Client: This site on a Vibrio site-specific recombinase mixes greasy side chains, which favor burial, with lysines and arginines, which need water or polar partners. How can a 63-residue minibinder satisfy both?

Target: MAQARSLSRSEMKRALDTCLLMSNPLQKQSILSLSFSGLRVTELTLLTVEDVIAKGGKLKNEIYLRASITKGCKPRTVWLSKSTLQILSQYIDHRRNKRLGMITDSKQYAGLNPKSKLILSSKGAGYCLKAKVKTIQDGSKRTYYNNDTVEALIRSIYARCGLHGARSHSGRRSLATTLNRKGIELEAIGKVLGHSPRNLNITLDYIDISDIQLEKLYSLAL

Starting binder, the first baseline: NPRIDELQRDLTSLLFQLANVDIFADDEGSGSSEGQEAQAEFDEGLAEFRALYAEFDAALAAQ

The predicted pose of the binder on its target:
Amino acid sequence: MAQARSLSRSEMKRALDTCLLMSNPLQKQSILSLSFSGLRVTELTLLTVEDVIAKGGKLKNEIYLRASITKGCKPRTVWLSKSTLQILSQYIDHRRNKRLGMITDSKQYAGLNPKSKLILSSKGAGYCLKAKVKTIQDGSKRTYYNNDTVEALIRSIYARCGLHGARSHSGRRSLATTLNRKGIELEAIGKVLGHSPRNLNITLDYIDISDIQLEKLYSLAL
Amino acid sequence: NPRIDELQRDLTSLLFQLANVDIFADDEGSGSSEGQEAQAEFDEGLAEFRALYAEFDAALAAQ
Repeated sequence: MAQARSLSRSEMKRALDTCLLMSNPLQKQSILSLSFSGLRVTELTLLTVEDVIAKGGKLKNEIYLRASITKGCKPRTVWLSKSTLQILSQYIDHRRNKRLGMITDSKQYAGLNPKSKLILSSKGAGYCLKAKVKTIQDGSKRTYYNNDTVEALIRSIYARCGLHGARSHSGRRSLATTLNRKGIELEAIGKVLGHSPRNLNITLDYIDISDIQLEKLYSLAL
Repeated sequence: NPRIDELQRDLTSLLFQLANVDIFADDEGSGSSEGQEAQAEFDEGLAEFRALYAEFDAALAAQ
């Protein structure tokens, strides 16, 4: 009951279609599509235009998540599907039509300020992370950052389309999880994505092991 | 080993390609032309992946 559920392909499509019935629909579709591509809410809210759009104006189909925006400062690459790229292209057109985050030279970065956040409110503001201090079970304190506004926005989309129990991480996938659902063995994925020539134990730095474990539990038990 | 590095690079590119093929694109159109083309693209890429992976895995075991 406190566990987030994973979403089927049709449920993801239903959530995306539901955005079209809400205010600021292309922004909501962009948030969901990035979440479905494996980005955390904190990561997608910190993406800038230059992270996603090349100087010449083309959307990147492979996004490098720099260490400064990732959990644990571990950079990684995520890929964007054709449908995600189409949604983002429409959202970028919407930003230009509403003149949100523009630059003077309209030929660079599709006319958008490369340092602006990719995901903006309807008024052109980025979503700020808030620092939270949490006392964990051993009594020590940890600082973490979240975006309650974007989390609530995602929940409202899911509630409106009847996907109760879905949360911000329900649509998040890693490359490994996506490939494993398509029938590729986790061991093979891990061996190939391993970085160090020294050994394969560093493979875990390219795969979010908690996501793999959670997805496997959902596929086998839930 | 330069062959292992080359295989890893090629296999990584294939994994990204396979992840991008939307073989579950159309739940309402089971057996659609788009679904059949996506499945064929995936099957071709998977066959290439399997062939290169067999060589890669064997090369790793030999080290």

Consultant: It starts with two helices and a connecting loop against that surface. Every structure and binding change here is a computational prediction, unchecked by experiment.

Client: The first trial makes binder edits L15I, I23W and R50N. L15 touches target L179, V192 and L193, I23 meets target K182, and R50 pairs with target E185.

Consultant: Predicted affinity decreases sharply, and no reliable pose emerges. Altered packing or a lost salt bridge could be responsible.

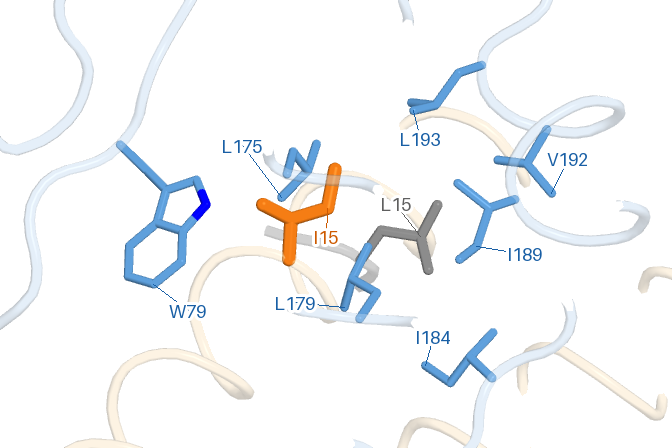
L15I is overlaid on the baseline pose near target L179, V192 and L193, with the old side chain gray, the new orange and the target blue. Only one of the repeated predictions is pictured each time, with dashes for its possible hydrogen bonds; the discussion ignores those that don't recur across predictions.

Client: What about L14A, L15A and Q17F in the first helix? Only L15 has steady target contacts.

Consultant: Computed binding goes up greatly, making this the baseline. The pose shifts: A14 meets target W79, A15 fits against target L175, L179 and V192, and F17 covers target W79, L80 and S81. Less bulk plus a new ring may seat the helix better, though no edit is isolated.

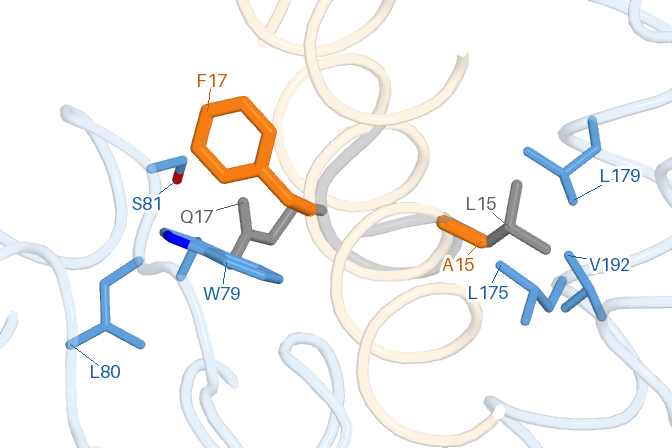
L15A and Q17F appear in the new pose with target W79, L80, S81 and L179.

Client: And R9D, T12W and F56D? Binder R9 lies against target K74 and R76, T12 hydrogen-bonds to target V192's backbone, and F56 touches target K191.

Consultant: The variant is far inferior by the score, with no dependable placement. Tryptophan may crowd the helix, while aspartate cannot replace a ring's packing.

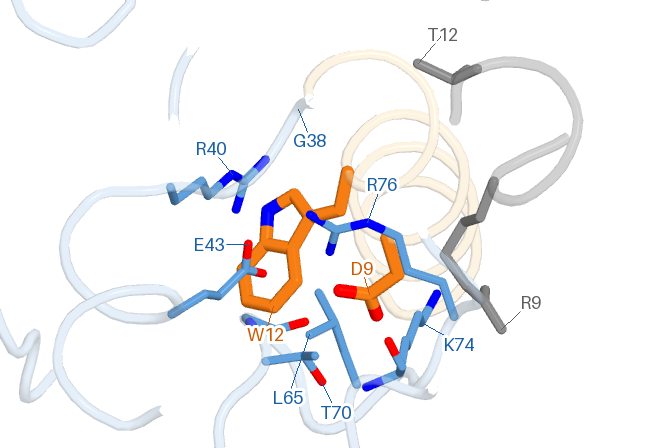
T12W and R9D are overlaid on the baseline pose near target K74 and R76.

Client: How do Q8E, D10N and Y53L fare? Q8 and D10 hydrogen-bond to the target backbone at K191 and T77, respectively; Y53 contacts target A188 and K191.

Consultant: Predicted affinity is essentially unchanged, so the baseline stays. N10 keeps its bond, while E8 and L53 only graze the target, suggesting some tolerance here.

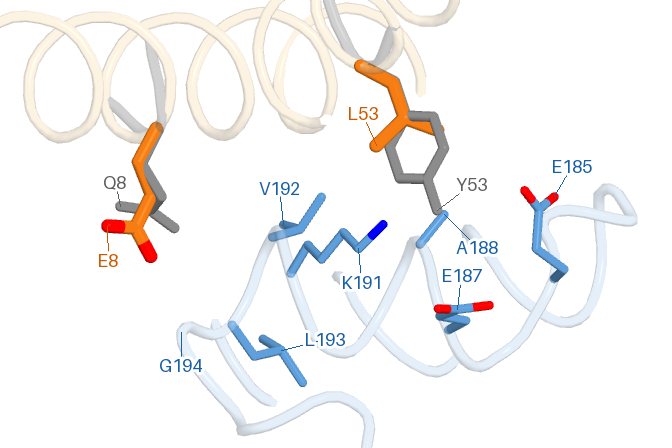
Y53L and Q8E are shown with target A188, K191 and G194.

Client: What of V21H and F24Y? V21 brushes target S81, and F24 in the loop rests on target L16, S83 and I87.

Consultant: Computed binding goes down steeply, leaving the pose uncertain. Burying a hydroxyl beside leucine and isoleucine may be costly, though the histidine could also matter.

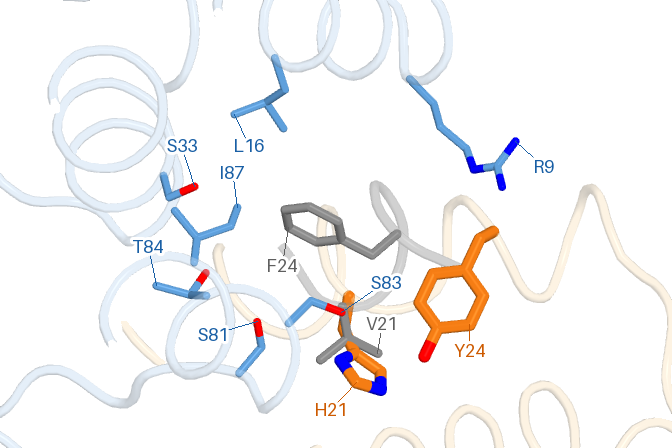
F24Y and V21H are overlaid on the baseline pose near target L16, S81 and I87.

Client: Consider F16Y, A40R and Y53F. F16 nestles against target S37, G38, R172 and L175, A40 has no steady partner, and Y53 hydrogen-bonds to target K191.

Consultant: Predicted affinity decreases greatly, without a trustworthy pose. Since an earlier trial tolerates losing Y53's hydroxyl, suspicion falls more on the other edits.

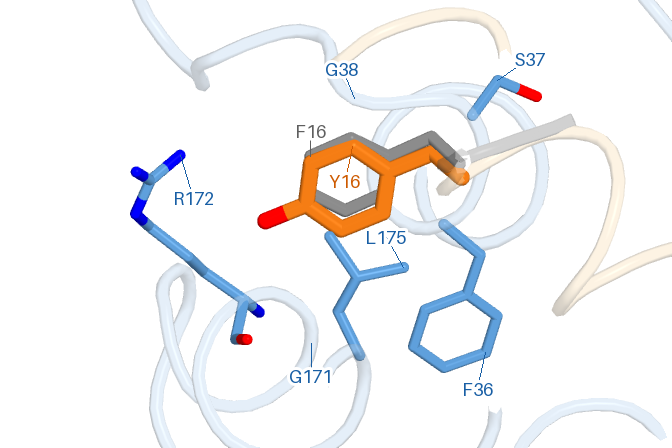
F16Y is overlaid on the baseline pose among target S37, G38, R172 and L175.

Client: And R9G with A14W? Binder R9 sits by target K74 and R76 and bonds to target P75's backbone; A14 touches target W79.

Consultant: This pair is superior by the score and becomes the baseline. G9 skims target R76, W14 lies against target W79, and binder D5 gains packing with target K74. Relieved charge repulsion, broader aromatic contact or both may explain it.

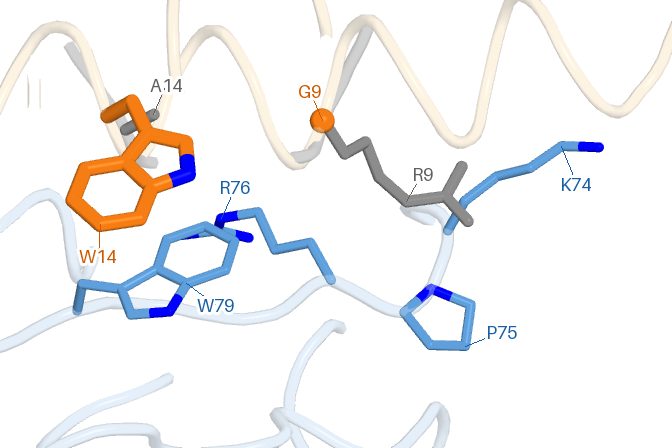
R9G and A14W are shown with target K74, R76 and W79.

Client: What about F17W and D22N? F17 covers target W79, L80 and S81; D22 forms salt bridges with target R9 and K182.

Consultant: There is a large decrease in predicted affinity. W17 keeps the same neighbors, and N22 still contacts both basic residues but loses the salt bridges. The missing charge is a plausible cause, as is the larger ring.

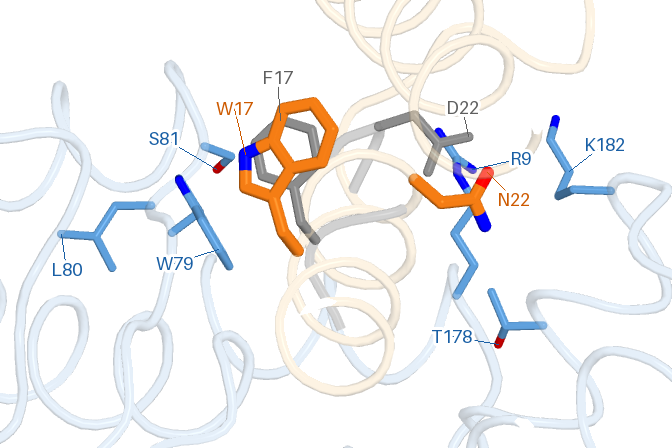
F17W and D22N are shown with target R9, W79 and K182.

Client: Then A25Q and F49E? A25 just reaches target R9, and F49 in the second helix leans on target V192.

Consultant: Computed binding goes far down, and no convincing pose remains. A carboxylate probably suits that greasy valine poorly.

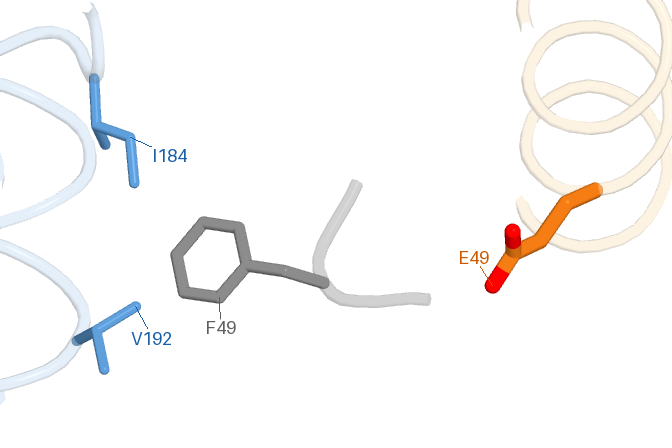
F49E is overlaid on the baseline pose beside target I184 and V192.

Client: How about F16W, F17L and Y53Q? The old rings contact the target around G38, W79 and A188, respectively.

Consultant: By the score, this is inferior. W16 trades target R172 for F36, L17 loses target L80, and Q53 swaps packing for a hydrogen bond to target E185. Reduced nonpolar coverage may outweigh that bond.

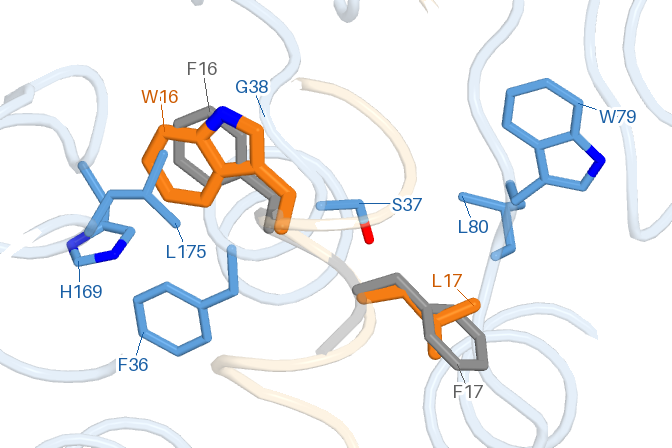
F16W and F17L are shown with target F36, G38, W79 and L80.

Client: And D5Q with L11F? D5 forms a salt bridge with target K74, and L11 touches target V192.

Consultant: Predicted affinity decreases heavily. F11 retains the valine contact, but Q5 hardly reaches the lysine, and binder Q8 and D10 lose bonds to the target backbone. Lost charge or added bulk may unsettle this stretch.

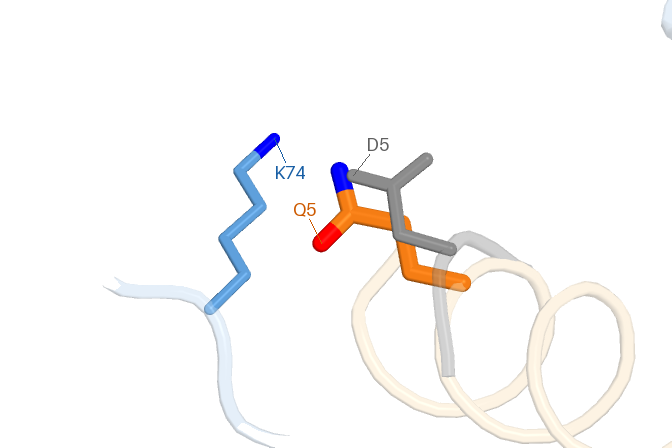
D5Q is shown beside target K74.

Client: What happens with A15L, F16Y and F24R? A15 grazes target L175 and L179, F16 sits by target G38, and F24 contacts target K13, L16, S83 and I87.

Consultant: Computed binding goes down severely, with the placement unresolved. Arginine would bring positive charge to a largely nonpolar patch beside a lysine, and the other edits may crowd the helix.

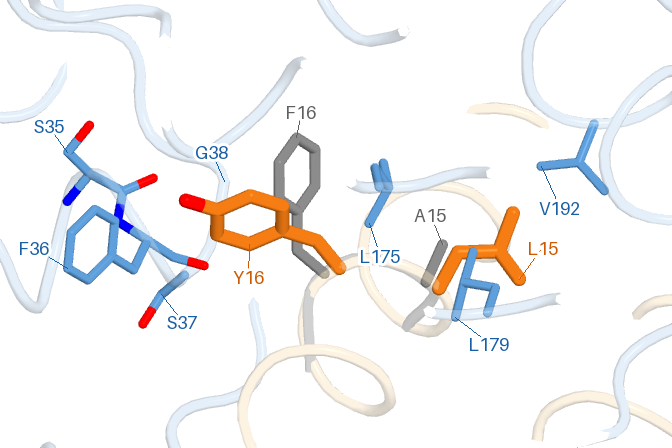
F16Y and A15L are overlaid on the baseline pose near target G38, L175 and L179.

Client: What of D5N and L11Q, where the old partners are again target K74 and V192?

Consultant: That design is far inferior by the score and lacks a credible pose. The amides remove both a negative charge and a greasy contact; either could matter.

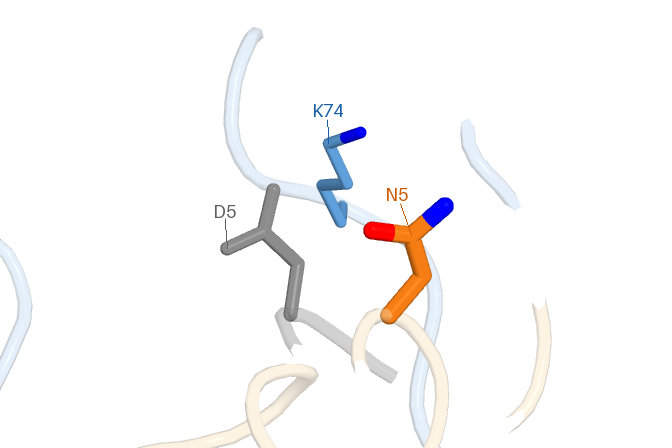
D5N is overlaid on the baseline pose beside target K74.

Client: And T12E, A15L and F17L? T12 lightly touches target V192 and L193, A15 skims target L175 and L179, and F17 spans target W79 to S81.

Consultant: Predicted affinity decreases. E12 gains a salt bridge with target R172, and L15 contacts target L179, V192 and L193, but L17 loses target L80. Losing the ring or restoring bulk at position 15 may cost more than the new contacts repay.

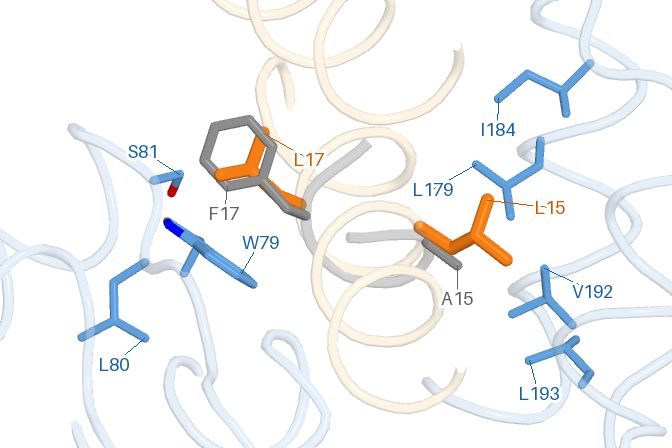
F17L and A15L are shown with target W79, L80, L179 and V192.

Client: How do L11Y and Y53F do? Both old residues touch target V192, and Y53 also meets target A188 and K191.

Consultant: Computed binding goes down sharply. Y11 adds a hydrogen bond to target A188's backbone, while F53 and binder Q8 lose their links to target V192. The contacts do not clearly explain so large a drop.

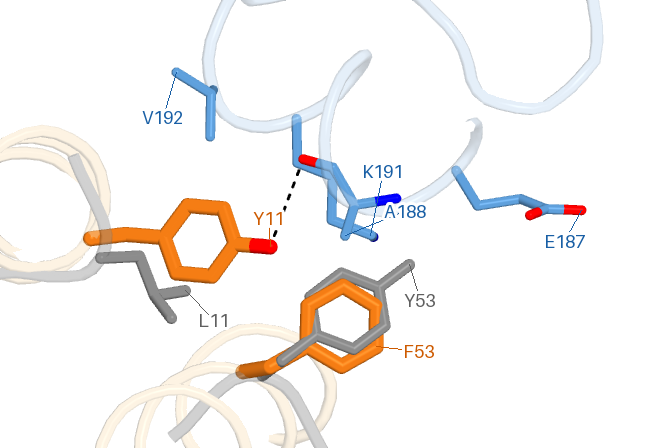
Y53F and L11Y are shown with target A188, K191 and V192.

Client: What about Q8D, Y53I and D57N? Q8 bonds to target V192's backbone and touches target H195, Y53 covers target A188, K191 and V192, and D57 pairs with target K191.

Consultant: The result is inferior by the score. D8 only brushes target K191, I53 keeps just target A188, and N57 replaces the salt bridge with a hydrogen bond. Shorter reach and weaker charge pairing may both contribute.

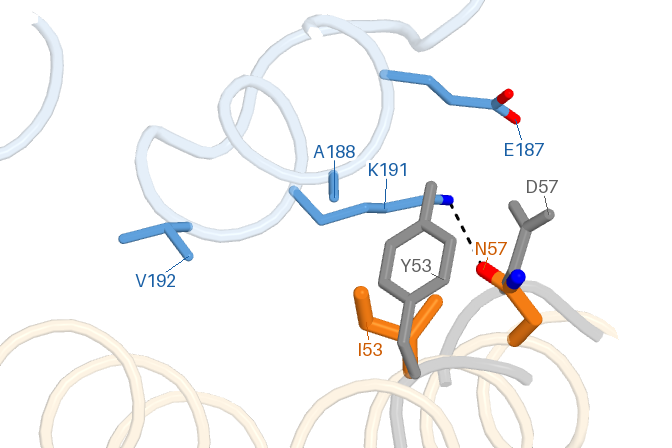
Y53I and D57N are shown with target A188, K191 and V192.

Client: Which design is best overall?

Consultant: The one carrying R9G, L14W, L15A and Q17F. Its predicted affinity is far above the start's, and its interface is confidently modelled.

Final binder: NPRIDELQGDLTSWAFFLANVDIFADDEGSGSSEGQEAQAEFDEGLAEFRALYAEFDAALAAQ

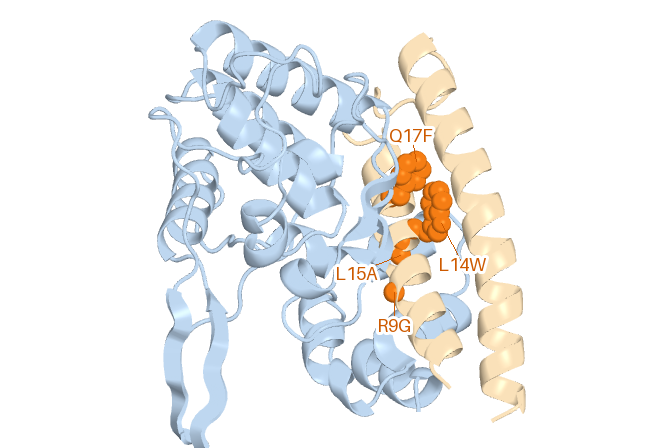
The final complex shows the target in pale blue and the binder in pale orange, with side chains changed from the start as orange spheres.

Client: So what does this target want from a binder?

Consultant: The edits come in groups, so individual preferences are inferences. On the binder's first helix, the predictions favor W14 and F17 around target W79, a small residue at 15 facing target L179, phenylalanine at 16 beside target G38, and leucine at 11 against target V192. Elsewhere they favor nonpolar F24 and F49, with acidic D5, D22 and D57 meeting the target's positive charges. They argue against a positive residue at binder position 9, extra bulk at 11, 15 or 16, neutralizing those acids, and putting polar groups on the greasy patches.